The binding site on this DUF433 domain-containing protein from Halobacteriales poses a problem of mixed chemistry. Acidic and basic side chains lie close together, beside a glycine-rich loop and an alanine-rich stretch of helix. An antibody Fv has to cover the nonpolar surface while compensating the polar groups it shields from water.

Target sequence: MTQIVSTEGTLGGEPRIDGRRIGVLHIAARVIDKGEHPEDVAADYELDLAAVHHALAYYYDHPDEMQEWREKKHQAAQRAHERQLDPEKFRQHA

Starting Fv: VH: QVQLQQSGPRLVRPSQTLSLTCAISGDSISSEYDAWSWIRQSPSRGLEWLGRTYYFKKWQNDYAVSVKSRITVNPDTSRNQFTLQLNSVTPEDTALYYCARANSYVTSFPFFVFFYWGQGTLVTVSS VL: QSALTQPASVSGSPGQSITISCTGTSSDVRRFLYVNWYQQHPDKAPKVLLYEVSIRLSGVSSRFSGSKSGNTASLTISGLQAEDQADYHCSSDANPRELVFGGGTKLTVL

Predicted structure:
């Protein structure tokens, strides 16, 4: 049966589909934010439809946790961008 | 500080194997958040994503359909680097080759945004 | 032919707004979900400007914005400046395991 798991060392502990590196927020982005049908998302990720629905249920059941993960992901993107833009800064302080 | 440093020959003969190496400093190739890609650029075709390797339970690979029969991307965890091998090259494989790091932590669709790039290696395939 | 179509070139004058399009050529609209935009100056590697259609990284000017309608994503640069002269590339997934780039757009600031 499909489970939503969090494992330190995989996606930073982000809630995900057991057996895959596909997070709850990855599925929520496609179904909730972009309005794709769950059946189409399941086919694209090669997942059972039940797995997609478990992810959506987890998303709706844990709104504060989902918001915290969104912020963490945004901060990670900003750090990568900053390192890309200022090689001298990183050279001096690495 | 994460840096990607490329190395490898700049001239390869037709029918031979093109081999390039990308050394990673400042972070581990085994990072749970990352995938390691090869991308090339030519005037006629622009940017082309070729393939990647990443670790999940074991090392995984995905390759672009256009090169899938000829490409291998391998990690080398002991040296913290990864390699490109492209077999049976022709002059159409002449391009500027980049290694790049994508982060699955950042995006809704894993491993599709390249925040770090190597310096590029111009590889010429000619007789 | 690329799965993502961009105009080969676009030009504008300082202070104007310009838009660069990136259109998926597949009839399956599901294949063009998340578009990323890269800026590339001569002799440099590409740098990400926007990802997932419209998300701008810290340090990228608010003059850069992104949107999507149907299978066409758009990068808009307002208040055009000389340093915006560069090549612009879009990218998106072709399928869950394969990424494609558009053909690239050369922006000239006149």
């Amino acid at each position: 049966m499909t489970q939503i798991v969090s494992t330190e060392g995989t996606l930073g502990g982000e809630p995900r589909i057991d057996g895959r590196r596909i997070g709850v927020l990855h599925i929520a982005a496609r179904v909730i934010d972009k309005g794709e049908h769950p059946e189409d998302v399941a086919a694209d990720y090669e997942l059972d439809l039940a797995a997609v629905h478990h992810a959506l249920a987890y998303y709706y059941d844990h709104p504060d946790e989902m918001q915290e993960w969104r912020e963490k992901k945004h901060q990670a993107a900003q750090r990568a961008h900053e390192r890309q833009l200022d090689p001298e800064k990183f050279r001096q302080h690495a | 500080q994460v840096q990607l440093q490329q190395s490898g020959p700049r001239l390869v003969r037709p029918s031979q194997t093109l081999s390039l190496t990308c050394a990673i400093s400042g972070d581990s190739i085994s990072s749970e958040y990352d995938a390691w890609s090869w991308i090339r650029q030519s005037p006629s075709r622009g940017l082309e994503w070729l393939g990647r390797t990443y670790y999940f339970k074991k090392w995984q690979n995905d390759y672009a359909v256009s090169v899938k029969s000829r490409i291998t991307v391998n990690p080398d965890t002991s040296r913290n680097q990864f390699t490109l091998q492209l077999n049976s090259v022709t002059p159409e494989d002449t391009a500027l080759y980049y290694c790049a790091r994508a982060n699955s932590y950042v995006t809704s669709f894993p491993f599709f945004v390249f925040f770090y790039w190597g310096q590029g290696t111009l590889v010429t395939v000619s007789s | 032919q690329s799965a993502l179509t961009q105009p080969a070139s676009v030009s504008g004058s300082p202070g104007q707004s310009i838009t660069i399009s990136c259109t998926g050529t597949s009839s399956d609209v599901r294949r063009f979900l998340y578009v990323n935009w890269y800026q590339q100056h001569p002799d440099k590697a590409p740098k990400v400007l926007l990802y997932e259609v419209s998300i701008r990284l810290s340090g990228v000017s608010s003059r850069f914005s992104g949107s999507k309608s149907g299978n066409t994503a758009s990068l808009t640069i307002s208040g055009l400046q000389a340093e915006d002269q560069a090549d612009y590339h879009c990218s998106s997934d072709a399928n869950p395991r394969e990424l494609v780039f558009g053909g690239g757009t050369k922006l000239t600031v006149l």

All structures and outcomes here are computed rather than measured, with each effect judged by comparing predicted interfaces. Binder positions carry H: or L: for the heavy or light chain, and residues without a prefix belong to the target. Numbering is sequential along each chain and follows no antibody scheme. The parent is the best design so far.

## Variant 1: CDR-L1 and CDR-L3

The mutations are L to D at position L:33, D to Y at L:93 and P to I at L:96. Predicted binding is stronger, and this variant becomes the parent.

Where the aspartate had no steady contact, L:Y93 touches and hydrogen-bonds to D44. Position L:96 moves its packing from D44 to Y45. L:D33 gives up the leucine's contacts with R30 and E36 and puts a negative charge near E36, so the CDR-L3 gains may outweigh a local cost.

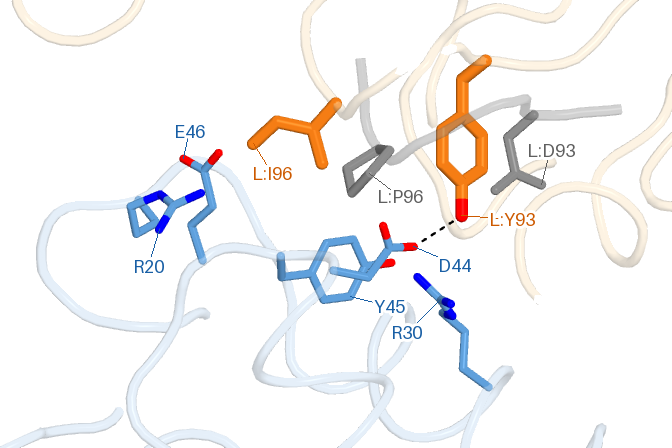
P to I at L:96 and D to Y at L:93 near R30, D44 and Y45, with old side chains gray, new ones orange and target residues blue. Here and below, any dashes link polar atoms that lie close in one sampled model; only those that persist from model to model count as bonds in the text.

## Variant 2: the H:105 hydroxyl

Y to F at position H:105 leaves predicted binding essentially unchanged, and the parent stays. Both rings rest against K73 and A76, suggesting that this CDR-H3 hydroxyl adds little.

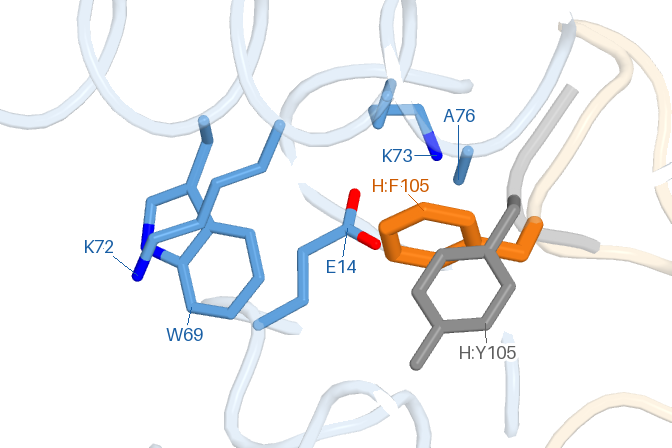
Y to F at H:105, beside W69, K73 and A76.

## Variant 3: acid length at L:33

With D to E at position L:33, the variant scores about level with the parent and is not kept. The aspartate sits near the like charge of E36, while the longer glutamate forms a salt bridge with K34. That apparently favorable exchange brings no clear gain, perhaps because water competes for both charges.

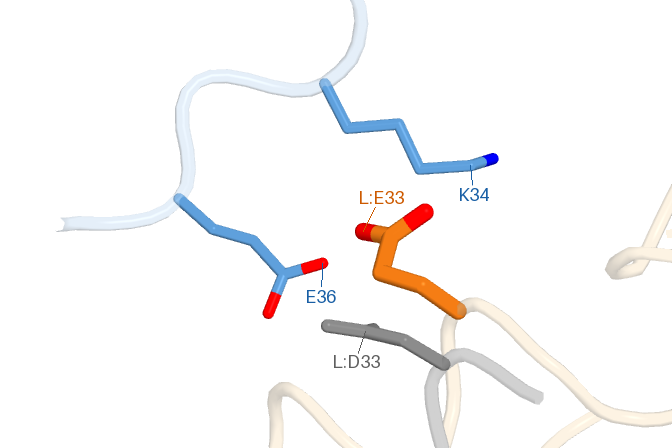
D to E at L:33, with K34 and E36.

## Variant 4: H:116, L:34 and L:58

This variant combines Y to W at position H:116, Y to K at L:34 and S to Y at L:58. Computed binding goes down sharply.

In the parent, H:Y116 contacts A80 and R83, L:Y34 hydrogen-bonds to R30 and E36, and the L:S58 backbone bonds to H81. The variant cannot be placed reliably on the target, so its contacts offer no explanation.

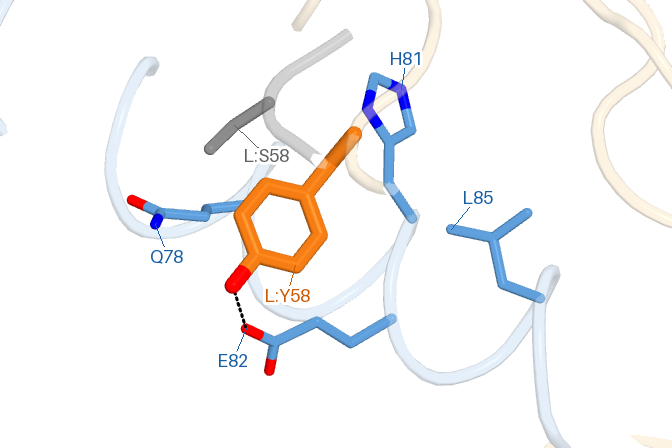
S to Y at L:58, near Q78, H81 and E82.

## Variant 5: a charge in CDR-H3

S to D at position H:104 improves the modelled interface and is carried forward. The serine only grazes L11, H26 and K73. The aspartate forms a salt bridge with R21, lies against H26 and bonds to it through its own backbone. Pairing with the arginine plausibly anchors a loosely engaged part of the loop.

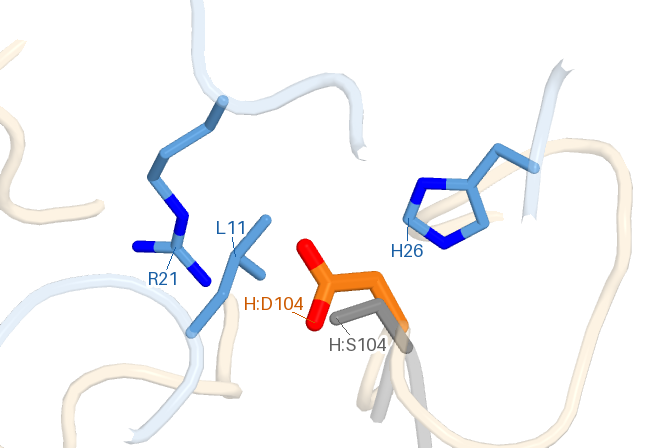
S to D at H:104, among L11, R21 and H26.

## Variant 6: H:32, H:104 and H:109

E to A at position H:32, D to T at H:104 and F to M at H:109 together score far below the parent.

H:A32 loses the glutamate's contact with T10 and its hydrogen bond to the G12 backbone. H:T104 lacks the R21 salt bridge, and H:M109 keeps Y45 but no longer covers R30. Any of these losses could contribute.

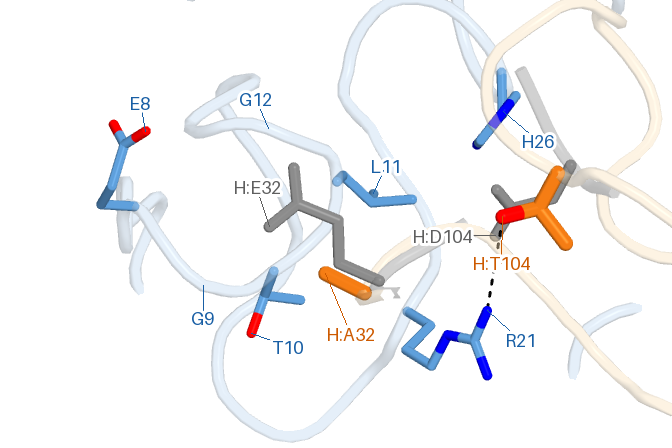
E to A at H:32 and D to T at H:104, with T10, G12, R21 and H26.

## Variant 7: the charge at L:97

Predicted binding is weaker after R to Y at position L:97. The CDR-L3 arginine forms a salt bridge with E46, which the tyrosine replaces with packing and a hydrogen bond. This target carboxylate appears to prefer a positive partner to a neutral donor.

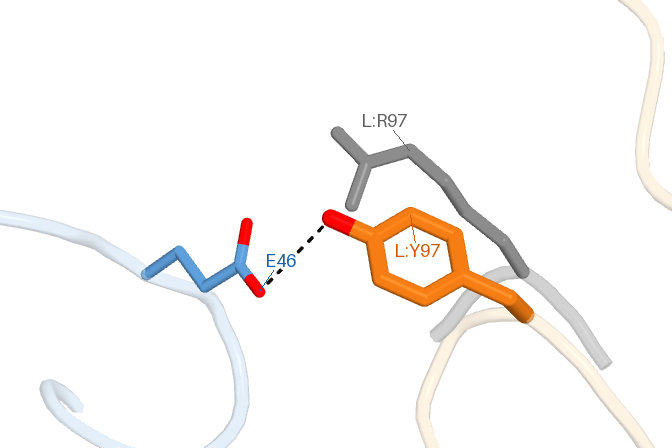
R to Y at L:97, next to E46.

## Variant 8: amides in the light chain

Y to Q at position L:34 comes with L to N at L:57, and the modelled interface deteriorates greatly. The tyrosine engages R30, K34 and E36, and the leucine leans on H81, whereas neither amide holds a steady contact. The binder also shifts and H:D104 loses H26, so the disturbance reaches the heavy chain.

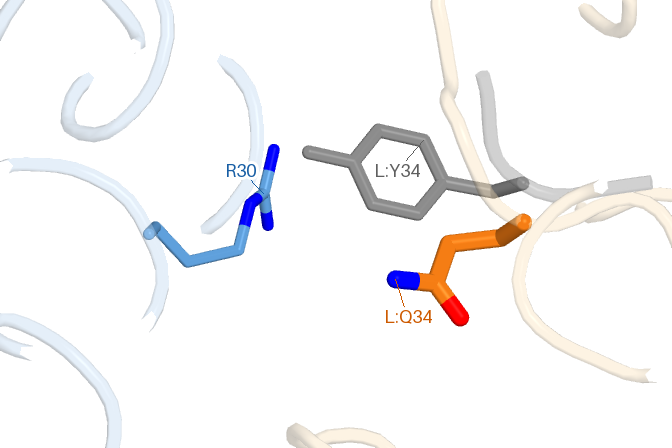
Y to Q at L:34 near R30, with the parent overlaid on the new pose.

## Variant 9: H:34, H:56 and L:34

The mutations are D to W at position H:34, F to Q at H:56 and Y to H at L:34. Predicted binding is greatly reduced.

In the parent, H:D34 only brushes R21, but H:F56 in CDR-H2 lies across T10, R16, G19, R20 and R21, and L:Y34 links R30 and E36. Replacing those rings may be costly, although no trustworthy pose emerges to show the new contacts.

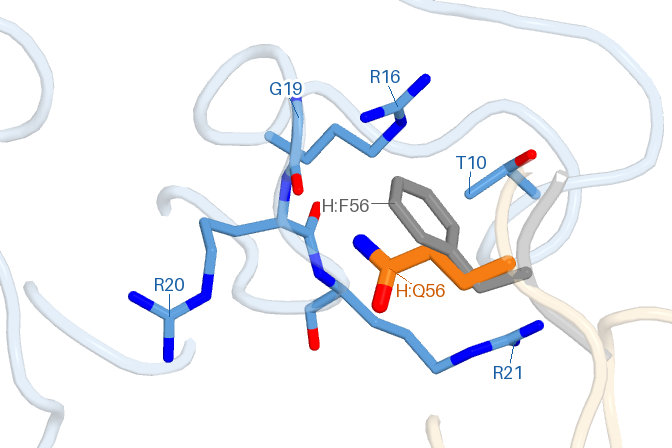
F to Q at H:56, with T10, R16, G19, R20 and R21.

## Variant 10: the H:105 ring

Computed binding holds about steady with Y to N at position H:105, and the parent keeps its tyrosine. The asparagine gives up packing against K73, A76 and A77, retains the backbone hydrogen bond to K73 and adds another from its side chain. A polar contact can apparently stand in for the ring.

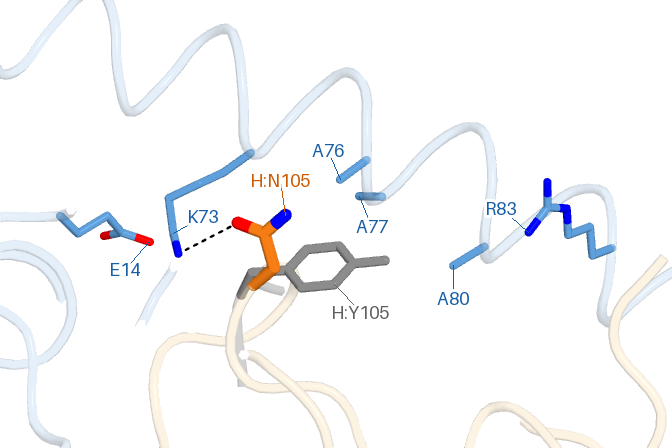
Y to N at H:105, beside K73, A76 and A77.

## Variant 11: exchanging an acid and a ring

Y to D at position H:33 and D to Y at H:104 make predicted binding much stronger, and both pass into the new parent.

H:D33 hydrogen-bonds to the backbone of L11 and G12, where the old tyrosine packed. H:Y104 gives up the R21 salt bridge and covers L11, G12 and K73. Carboxylates readily accept bonds from exposed backbone NH groups, so the pair may succeed by giving this target loop a polar partner while keeping its aromatic cover. Neither mutation is tested alone.

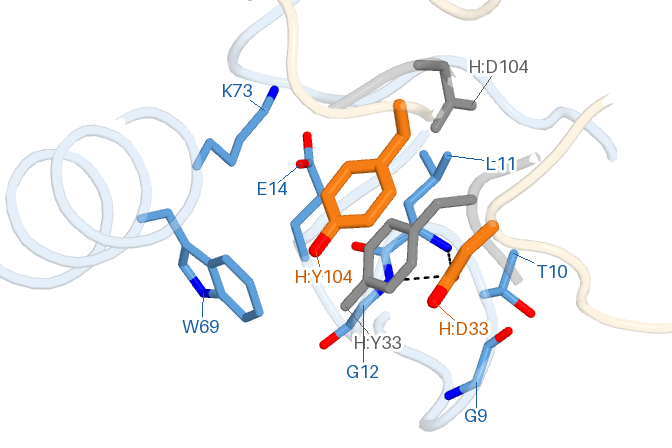
D to Y at H:104 and Y to D at H:33, around L11, G12 and K73.

## Variant 12: proline placement in CDR-H3

With Y to F at position H:105, S to P at H:108 and P to G at H:110, computed binding goes down steeply.

H:F105 touches more of the target than the tyrosine does, but H:P108 trades a backbone hydrogen bond to Y45 for contact with H26, and H:G110 loses H26. H:Y104 also leaves L11 and G12. Since the H:105 mutation is neutral in an earlier parent, a change in loop shape from the other two is a reasonable inference.

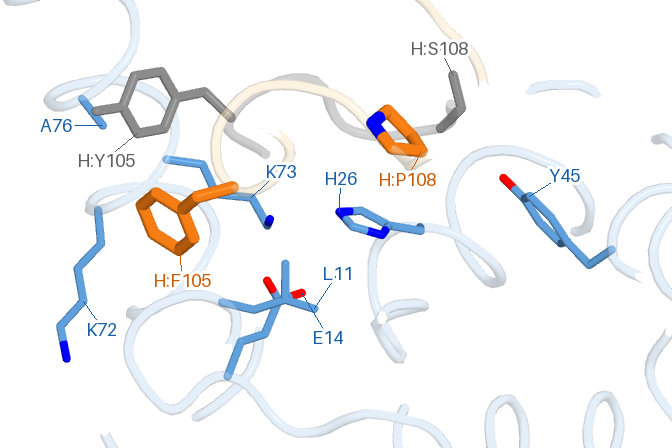
Y to F at H:105 and S to P at H:108, with H26, Y45, K73 and A76.

## Variant 13: H:32 and H:116

E to D at position H:32 with Y to F at H:116 scores far below the parent. The glutamate bonds to T10 and, through its backbone, to R21, while the shorter aspartate has no stable contact. H:F116 still covers A80 and R83 and adds Q84. The contacts point toward lost reach at H:32, though the missing hydroxyl may also matter.

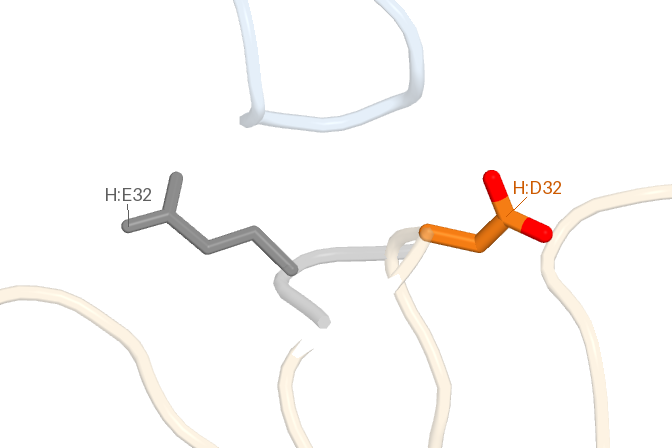
E to D at H:32, with the parent overlaid on the new pose and no target residue close enough to draw.

## Variant 14: H:57 and H:110

K to L at position H:57 and P to S at H:110 leave predicted binding much weaker. Either residue at H:57 merely skims G19. The serine loses the proline's packing against H26, and the backbone bonds from H:Y104 and H:V106 to that histidine disappear. The rigid proline may hold CDR-H3 in shape around it.

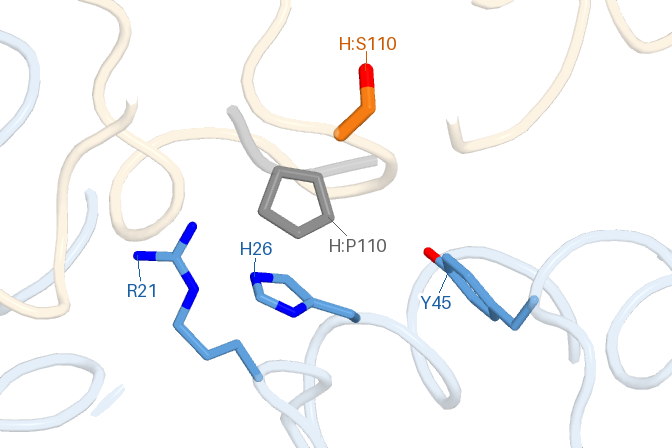
P to S at H:110, near R21, H26 and Y45.

## Variant 15: tyrosines in CDR-H3

After Y to F at position H:104 and Y to R at H:116, the modelled interface deteriorates severely. H:F104 keeps L11 and picks up R21, but loses G12, K73 and its backbone bond to H26. H:R116 exchanges packing against A80 and R83 for a bond to the R83 backbone. Either rearrangement could be costly.

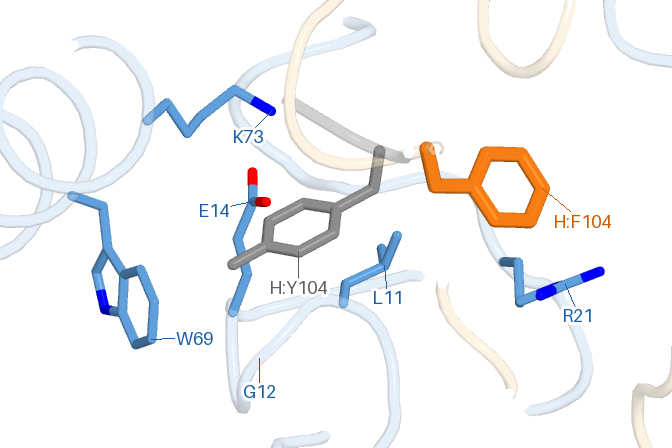
Y to F at H:104, among L11, G12, R21 and K73.

## Variant 16: H:31 and H:116

S to Q at position H:31 plus Y to H at H:116 causes a large drop in computed binding. The serine has only a marginal contact with R21, and the glutamine has no steady one. The histidine reaches A80 but not R83, suggesting that the smaller ring covers too little of the helix, though its effect is not isolated.

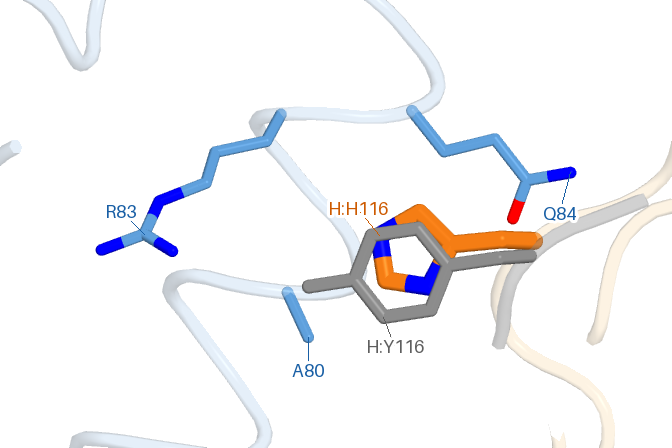
Y to H at H:116, with A80, R83 and Q84.

## Variant 17: L:34 alone

Y to Q at position L:34 reduces predicted binding. The tyrosine lies against R30 and hydrogen-bonds to R30 and E36, whereas the glutamine scarcely reaches K34. An amide can form hydrogen bonds too, but it seems to lack the reach and flat surface that suit this charged patch.

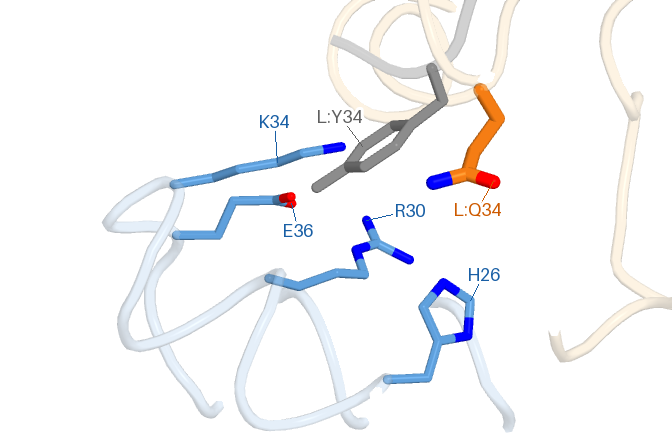
Y to Q at L:34, beside R30, K34 and E36.

## Variant 18: H:33 and H:116

D to Q at position H:33 with Y to R at H:116 scores below the parent. The glutamine keeps the bond to the G12 backbone but loses the one to L11. The arginine leaves A80, bonds to the R83 backbone and touches Q84. Variant 15 shares this arginine and falls further, hinting that removing the H:104 hydroxyl costs more than this change at H:33.

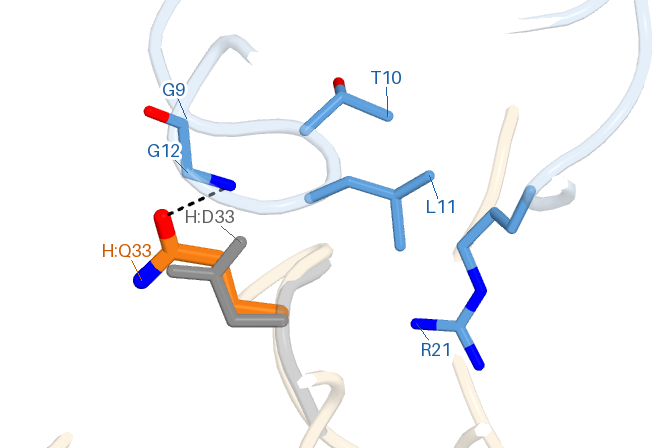
D to Q at H:33, near G9, L11 and G12.

## What the predictions favor

Variant 11 is the best design overall, with predicted binding far stronger than the start and a confidently modelled interface. It carries L:D33, L:Y93 and L:I96 from variant 1, plus H:D33 and H:Y104, which replaces the aspartate from variant 5.

Final Fv: VH: QVQLQQSGPRLVRPSQTLSLTCAISGDSISSEDDAWSWIRQSPSRGLEWLGRTYYFKKWQNDYAVSVKSRITVNPDTSRNQFTLQLNSVTPEDTALYYCARANYYVTSFPFFVFFYWGQGTLVTVSS VL: QSALTQPASVSGSPGQSITISCTGTSSDVRRFDYVNWYQQHPDKAPKVLLYEVSIRLSGVSSRFSGSKSGNTASLTISGLQAEDQADYHCSSYANIRELVFGGGTKLTVL

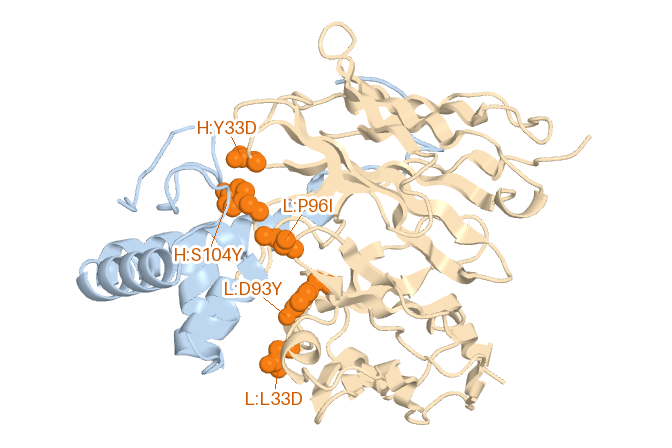
The final complex, with the target pale blue, the binder pale orange and side chains that differ from the start as orange spheres.

Single mutations give the clearest guidance. The predictions favor tyrosine at L:34 against R30 and E36, and arginine at L:97 opposite E46. At H:104 aspartate beats serine, but the best arrangement pairs tyrosine there with aspartate at H:33 to engage L11 and G12. H:105 tolerates phenylalanine or asparagine, and L:33 either acid, in the parents tested.

Combined mutations support, less directly, a long acid at H:32 for T10, an aromatic ring at H:56 over the arginine-rich loop, proline at H:110 against H26 and tyrosine at H:116 along A80 and R83. They also favor tyrosine at L:93 and nonpolar side chains at H:109 and L:96 around Y45.

The predictions argue against shortening H:32, neutralizing L:97, moving the CDR-H3 proline or replacing the L:34 ring with an amide. Even conservative mutations deserve caution where a contact depends on exact reach.